Scientist: The target is a bacterial transcriptional regulator family protein from Rhodococcus: MSLYRDSADRVVAPLLRELHLVTGHVVHLGILDGKDVLYLEKVGGAAAPHLRTRVGTRIPARSSTIGKALLTAAPRPGVSFGTCVTGFGCIGARVGSLGGAEVGLSVSGPMDRLKFDQRHAAPVRMAAAAIAHYFDLTGAAGPRT

The starting antibody Fv, numbered sequentially along each chain, is: VH: QVQLQESGPGLVKPSETLSLTCTVSGFSIDSDFWHWVRQAPGKGLEWLGVIFNPERIFYNTPFTSRLTISVDTSKNQFSLKLSSVTAADTAVYYCARDDEGAFDHWGQGTLVTVSS VL: EIVLTQSPDFQSVTPKEKVTITCRASQSNGINLHWYQQKPDQSPKLLIKHTAFLQSGIPSRFSGSGSGTDFTLTINSLEAEDAATYYCQQGFLSTSTFGQGTKLEIK

Modelled complex:
Amino acid sequence: MSLYRDSADRVVAPLLRELHLVTGHVVHLGILDGKDVLYLEKVGGAAAPHLRTRVGTRIPARSSTIGKALLTAAPRPGVSFGTCVTGFGCIGARVGSLGGAEVGLSVSGPMDRLKFDQRHAAPVRMAAAAIAHYFDLTGAAGPRT
Amino acid sequence: QVQLQESGPGLVKPSETLSLTCTVSGFSIDSDFWHWVRQAPGKGLEWLGVIFNPERIFYNTPFTSRLTISVDTSKNQFSLKLSSVTAADTAVYYCARDDEGAFDHWGQGTLVTVSS
Amino acid sequence: EIVLTQSPDFQSVTPKEKVTITCRASQSNGINLHWYQQKPDQSPKLLIKHTAFLQSGIPSRFSGSGSGTDFTLTINSLEAEDAATYYCQQGFLSTSTFGQGTKLEIK
């Protein structure tokens, strides 16, 4: 966690801002902690003010798109699709490990603009892979069990 | 195996529009980011723009008024139009596939000469 | 806009020597810096993405390092086939830029 925080503003946050720029959707980064996802980052919340997620809060993993991506243990480049709130879709992807805990990424937006297909999933997969490379480069990933 | 091939006229008159097409095989154009890059003879690489979908296109700033990039998913092709060309637009033009910001697959390039 | 400045523009080198090429970004770009090799009359070839991740099929004598604004491509034991022009490039999902290039020749 401290290694992530030391570098977040210089590496991870810019990647999340690019993901928001390209998709127009709200971006979340979260970490699996037991049966919950803890939100680490949120970008572009102004695009969906009614989406009341906050950094530092928890949501049950089985009721979140990030959590579903992490719990299925799907190999990359697997994504999860889900409905976040009425009329909003979410696309989530596994990022990798941070200090031994699994990290996930998602975008959330109106379902008339966010479709559950490979085209709309591609930016999410690419951002997840780029953050994973950063974790590997800095040694932040930790051992997997 | 992803393969990219540029096609179009090799000679374009000044003030006219340069038009090129990149044909993609071995992969669906729908699920990636597709770039145009050019290289004037003896010069370095110059990024022109990228298309993700018809509503998500980014152009290099000097080209924003002259450059149009488009996609035709039914033909698995994406295209470049550069209007009002001059001799300075003579270059080898490449199409490329984006992999996490880096260009992992390139077409072989096509020389376009702007001359009367 | 992020400007990438490579050094040197040109270098004549002896086989088996260590070669270092630098790329400086005008603004921090994190680790989103990539390296290409281009031989005459050929398309560029991706060597390294995200600063240090060597691509499949690229010899292990190539390596990359750096962060923020200062990045380096290293060839540890130059071979004759490495004579080429090398480019750095920055970008992620949207805009991108290239450095001006570094030409390596073999003595």

Colleague: All structures and effects here are computed rather than measured, with each outcome resting on how a structure prediction model scores the interface.

Scientist: What does VH glutamate 100 to arginine do?

Colleague: Predicted binding is essentially unchanged. Glutamate lies against target Ala129 and hydrogen-bonds to His133. Arginine keeps Ala129 and trades the bond for contact with Met126, apparently an even exchange. Glutamate stays.

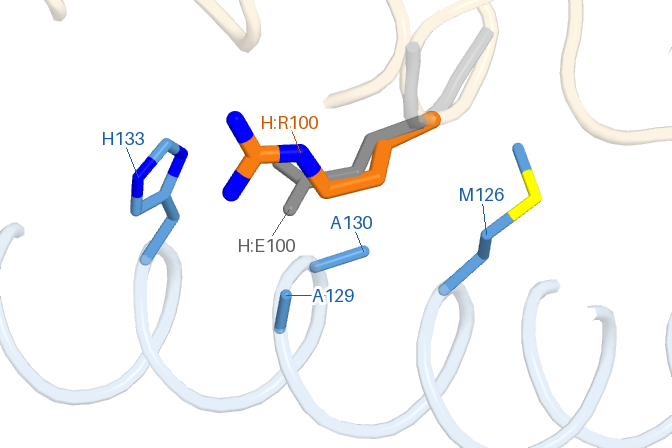
VH glutamate 100 to arginine, old side chain gray and new orange, with target Met126, Ala129 and His133 in blue. Each close-up shows one of several predicted models, with close polar atoms joined by dashes; the text goes by what most predictions agree on, which may be fewer bonds.

Scientist: And VH arginine 56 to glycine?

Colleague: The score is about level, so arginine stays. Glycine loses the hydrogen bonds to the backbone of target Val22 and Thr23, but new contacts, including VH Ser31 bonding to target Arg125, may compensate.

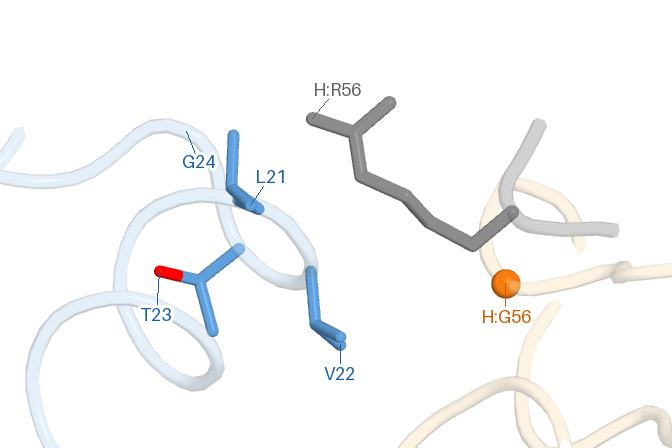
VH arginine 56 to glycine, beside target Val22 and Thr23.

Scientist: What about VH serine 31 to tyrosine and phenylalanine 52 to aspartate, with VL serine 94 to lysine?

Colleague: Predicted binding is sharply reduced. VH Phe52 had rested on target Val22, Arg119 and Pro123, and VL Ser94 had bonded to target Glu18. The variant cannot be placed reliably, so its contacts are unknown.

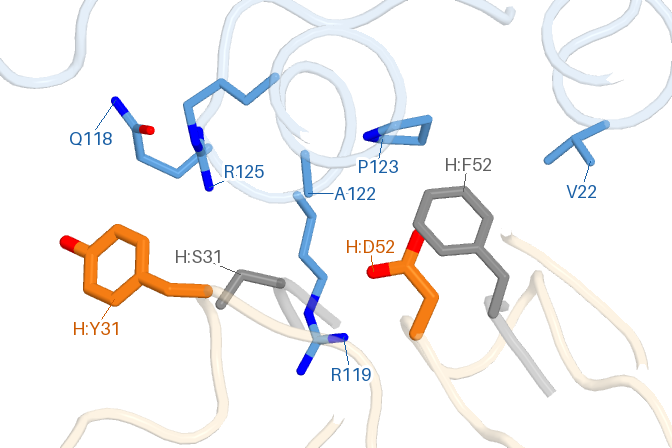
VH serine 31 to tyrosine and phenylalanine 52 to aspartate, near target Val22, Arg119 and Pro123.

Scientist: And VH phenylalanine 52 to aspartate alone?

Colleague: It is inferior by the score. Aspartate only grazes target Arg119 and Pro123, while VH Phe33 and Phe58 lose target Val22. A short, charged group probably covers this nonpolar patch poorly.

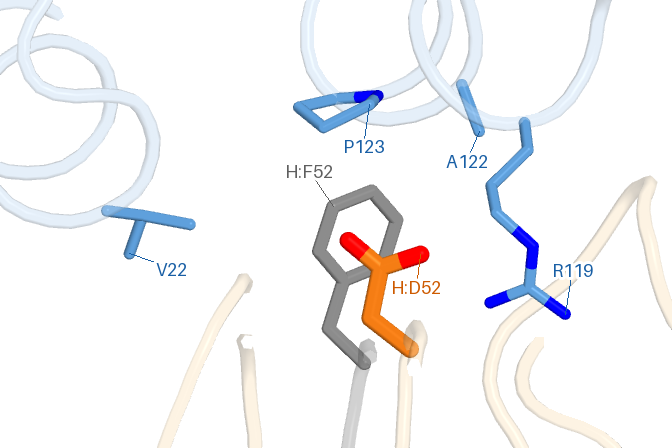
VH phenylalanine 52 to aspartate, with target Val22, Arg119 and Pro123.

Scientist: How do VL phenylalanine 53 to isoleucine, leucine 93 to phenylalanine and serine 94 to aspartate fare?

Colleague: The calculation strongly disfavors them and gives no dependable pose. VL Phe53 had covered target His133, Asp136 and Leu137, and VL Leu93 target Leu19, Val22 and Met126. Aspartate might also repel target Glu18, but the effects cannot be separated.

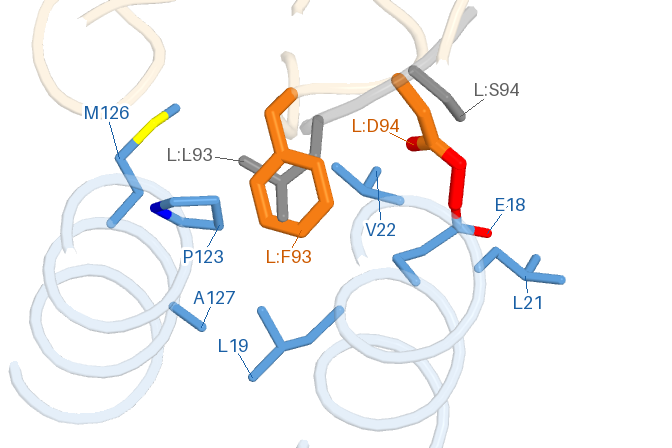
VL leucine 93 to phenylalanine and serine 94 to aspartate, near target Glu18, Leu19 and Val22.

Scientist: What about VH phenylalanine 52 to glutamate?

Colleague: Predicted binding is reduced. Although longer than aspartate, glutamate hardly reaches target Val22, Arg119 and Pro123, and neighboring packing is lost again. The patch seems to prefer the ring to either acid.

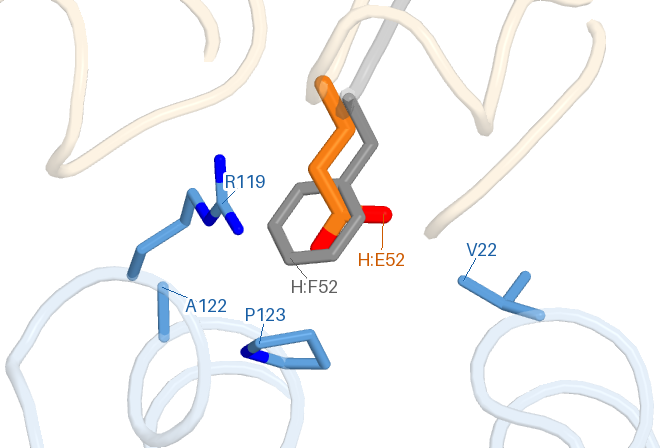
VH phenylalanine 52 to glutamate, with target Val22, Arg119 and Pro123.

Scientist: And VH serine 31 to leucine and phenylalanine 58 to aspartate, with VL phenylalanine 92 to tyrosine?

Colleague: That variant scores far lower, and its placement is uncertain. It alters two rings with largely nonpolar partners: VH Phe58 on target Leu21 and Val22, and VL Phe92 among target Leu15, Glu18, Met126, Ala127 and Ala130. Either could matter.

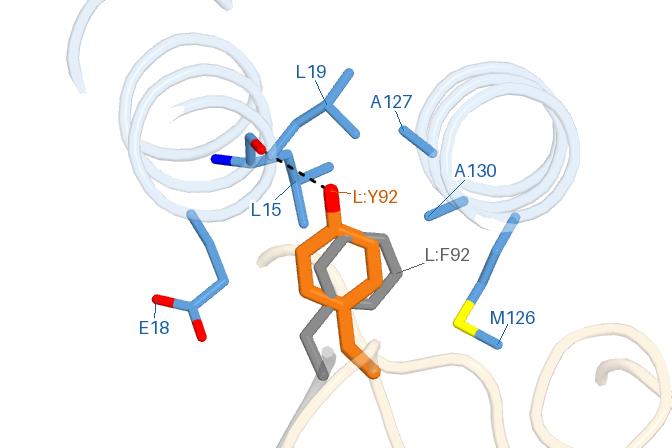
VL phenylalanine 92 to tyrosine, among target Leu15, Glu18 and Met126.

Scientist: What follows from VL isoleucine 31 to methionine, phenylalanine 92 to methionine and leucine 93 to valine?

Colleague: They are predicted to destabilize the complex greatly, leaving no trustworthy pose. All three originals made packing contacts, VL Ile31 with target Tyr134 and Leu137. The replacements are also hydrophobic, which suggests that shape matters too.

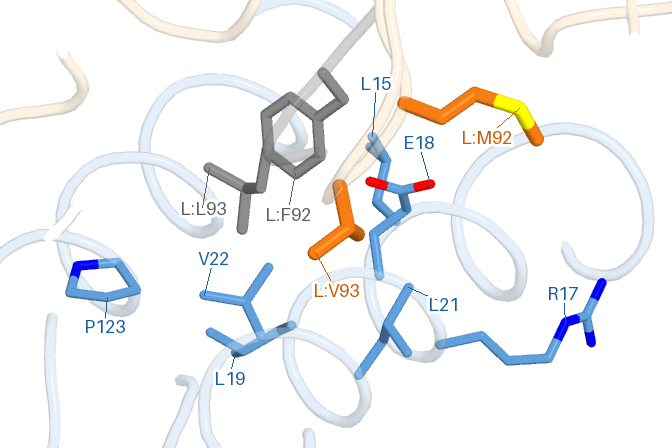
VL phenylalanine 92 to methionine and leucine 93 to valine, overlaid on the earlier pose near target Leu15, Glu18 and Leu19.

Scientist: How about VH asparagine 53 to histidine, with VL lysine 49 to serine and serine 94 to arginine?

Colleague: Predicted binding falls steeply, with no reliable pose. The first two positions had only brushed the target. Losing the hydrogen bond from the VL Ser94 side chain to target Glu18 is a plausible but unproven cause.

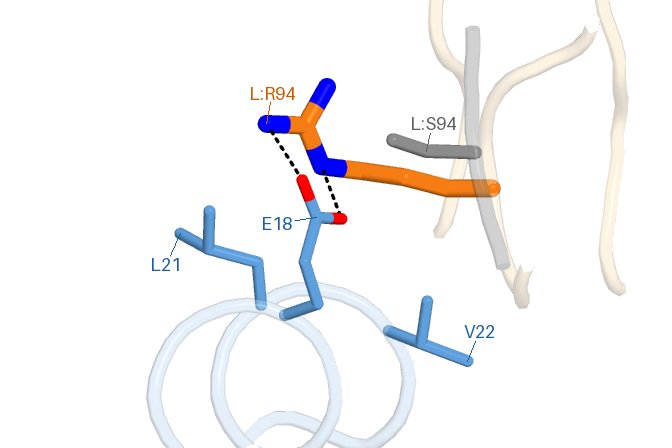
VL serine 94 to arginine, beside target Glu18, Leu21 and Val22.

Scientist: And VL phenylalanine 92 to isoleucine by itself?

Colleague: It is heavily disfavored by the calculation and cannot be positioned with confidence. The ring had bridged target Leu15 and Glu18 on one helix and Met126, Ala127 and Ala130 on another. A shorter, branched side chain probably cannot span them.

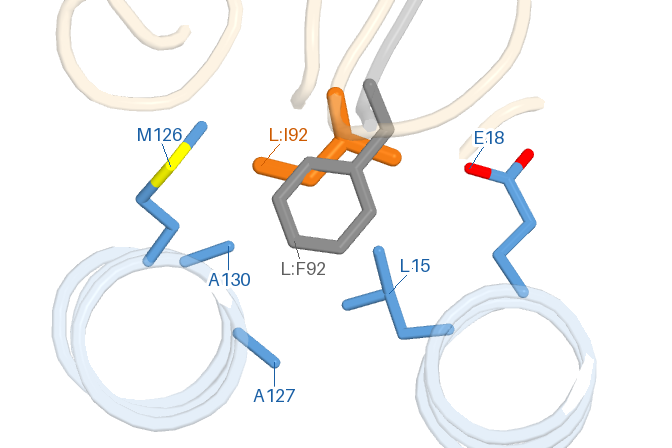
VL phenylalanine 92 to isoleucine, among target Leu15, Met126 and Ala130.

Scientist: What about VH phenylalanine 52 to arginine, with VL glycine 30 to arginine and phenylalanine 92 to arginine?

Colleague: Predicted binding is about the same. Both rings' packing disappears, but the pose shifts, and VH Asp32 and Glu100 form salt bridges with target Arg119 and Arg125, respectively. That different arrangement may offset the losses. The start remains the best design so far.

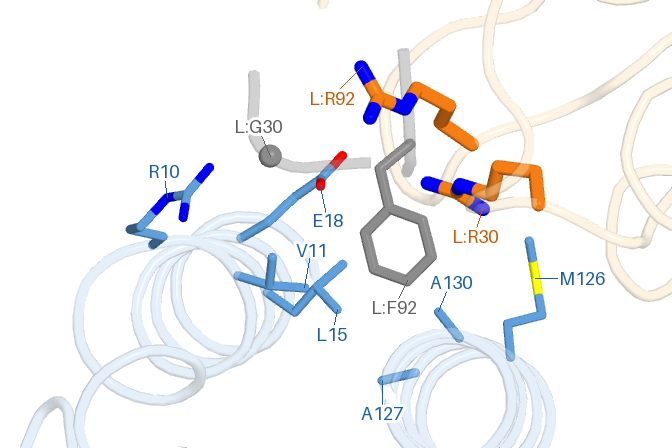
VL glycine 30 to arginine and phenylalanine 92 to arginine, with target Val11, Glu18 and Met126.

Scientist: What does VH asparagine 53 to phenylalanine do?

Colleague: Predicted binding is greatly improved, making this the best design so far. The contacts do not explain it. Either residue only skims target Arg119, while VL Leu93 loses target Val22 and VL Ser94 loses its backbone bond to target Glu18.

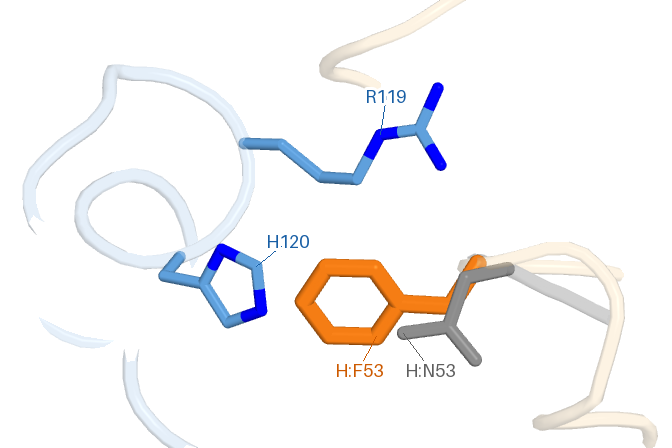
VH asparagine 53 to phenylalanine, beside target Arg119 and His120.

Scientist: From there, what about VH phenylalanine 53 to asparagine and alanine 102 to glycine, with VL threonine 51 to isoleucine?

Colleague: The variant is superior by the score, and all three mutations carry forward. VL Ile51 packs against target Leu137, which threonine had barely reached, a sensible hydrophobic pairing. The restored VH Asn53 rests on target Arg119, while VH position 102 still makes no steady contact. VH Asp30 gains a backbone bond to target Arg119, and VH Ser31 and Asp32 engage target Arg125. Since position 53 is back where it began, the gain over the start belongs to the other two mutations as a pair.

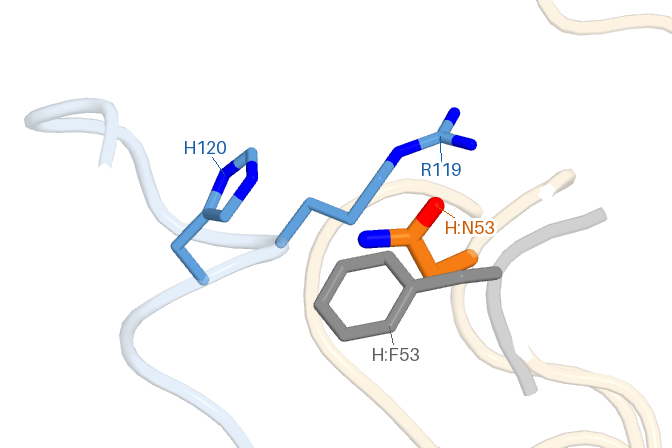
VH phenylalanine 53 to asparagine, beside target Arg119 and His120.

Scientist: And VH phenylalanine 33 to isoleucine, phenylalanine 52 to histidine and aspartate 98 to asparagine?

Colleague: The calculation shows no real preference, so they are not kept. Isoleucine retains target Met126 but loses Ala122 and Pro123, histidine holds only Val22, and asparagine slips off Met126. Salt bridges to target Arg125 go too, perhaps balanced by new packing on Leu21, Met126 and Ala130.

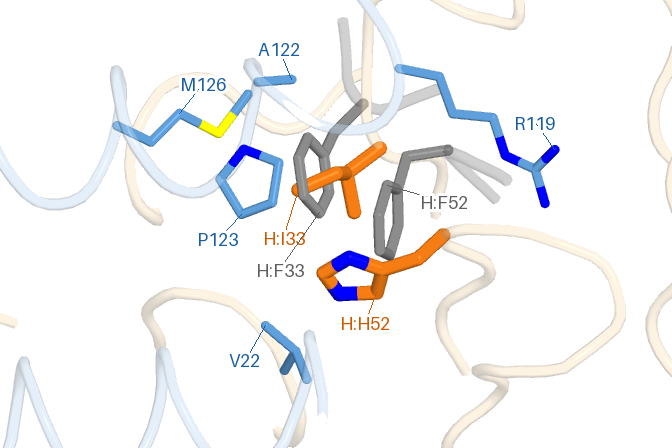
VH phenylalanine 33 to isoleucine and phenylalanine 52 to histidine, with target Val22, Pro123 and Met126.

Scientist: How about VH serine 31 to arginine and aspartate 99 to proline, with VL asparagine 29 to valine?

Colleague: They are predicted to stabilize the complex, giving a new best design so far. The contacts offer no clear reason. VH Arg31 keeps serine's contact with target Gln118 and backbone bond to Arg125, but brings like charges together. VH positions 99 and 32 lose their salt bridges to target Arg125, and VL position 29 has no stable contact either way.

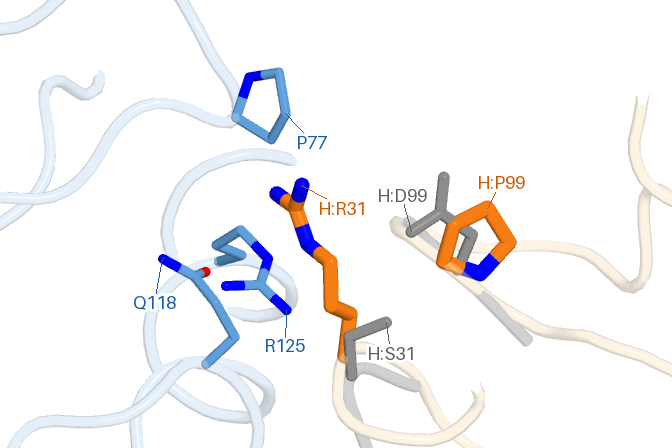
VH serine 31 to arginine and aspartate 99 to proline, near target Gln118 and Arg125.

Scientist: What about VH aspartate 30 to serine and asparagine 53 to arginine, with VL phenylalanine 92 to tyrosine?

Colleague: Predicted binding is much reduced. Serine gives up the salt bridge and backbone bond to target Arg119, and VH Arg53 puts a positive charge beside that residue, a likely repulsion. VL Tyr92 keeps the ring's packing and adds a bond to the target Leu15 backbone, so its role is unclear.

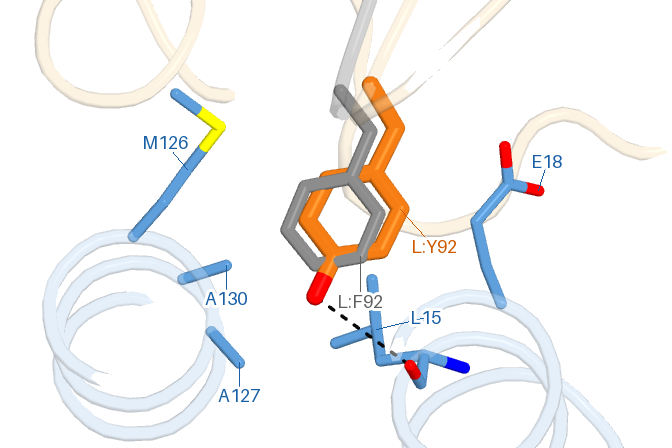
VL phenylalanine 92 to tyrosine, with target Leu15, Glu18 and Ala127.

Scientist: And VL alanine 52 to phenylalanine, leucine 93 to methionine and serine 94 to phenylalanine?

Colleague: The calculation disfavors this variant. VL Phe52 reaches target Leu137, but VL Ile51 and Phe53 lose it. Methionine adds target Ala127, while VL Phe94 swaps serine's side-chain bond to target Glu18 for a backbone bond and packing. The additions apparently do not repay the losses.

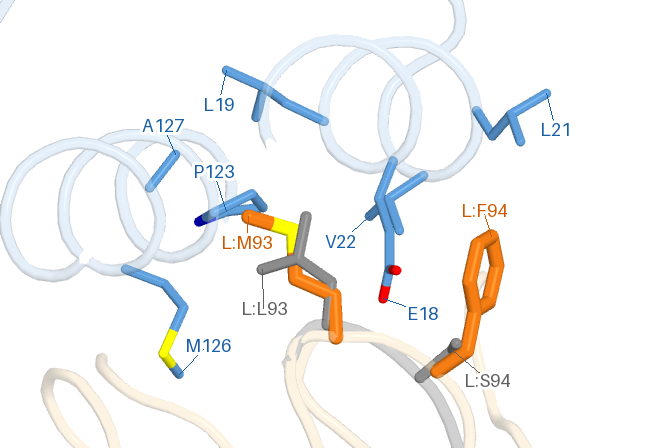
VL leucine 93 to methionine and serine 94 to phenylalanine, near target Glu18, Val22 and Ala127.

Scientist: Which design is best overall?

Colleague: The one combining VH Arg31, Pro99 and Gly102 with VL Val29 and Ile51. It scores far above the start, with a confidently predicted interface: VH: QVQLQESGPGLVKPSETLSLTCTVSGFSIDRDFWHWVRQAPGKGLEWLGVIFNPERIFYNTPFTSRLTISVDTSKNQFSLKLSSVTAADTAVYYCARDPEGGFDHWGQGTLVTVSS VL: EIVLTQSPDFQSVTPKEKVTITCRASQSVGINLHWYQQKPDQSPKLLIKHIAFLQSGIPSRFSGSGSGTDFTLTINSLEAEDAATYYCQQGFLSTSTFGQGTKLEIK

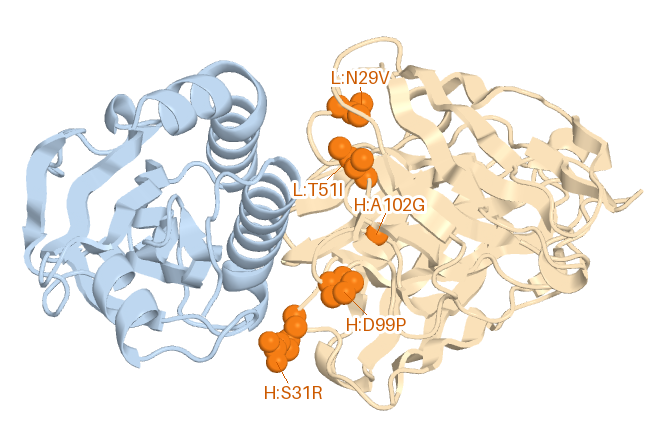
The final complex, target pale blue and binder pale orange, with side chains that differ from the start as orange spheres.

Scientist: So what does this target want from a binder?

Colleague: The predictions favor well-fitted hydrophobic side chains across its helices: VL Phe92 between target Leu15 and Met126, and a ring at VH 52 over target Val22. Combined mutations give less direct support for VL Leu93 on target Leu19, and VL Ile51 and Phe53 on target Leu137. They also point to two polar anchors, acidic VH Asp30 for target Arg119 and the small hydroxyl of VL Ser94 for target Glu18.

In this pose, the predictions disfavor acids at VH 52, isoleucine at VL 92 and, less certainly, added positive charge near target Arg119. Extra contacts alone do not ensure better predicted binding.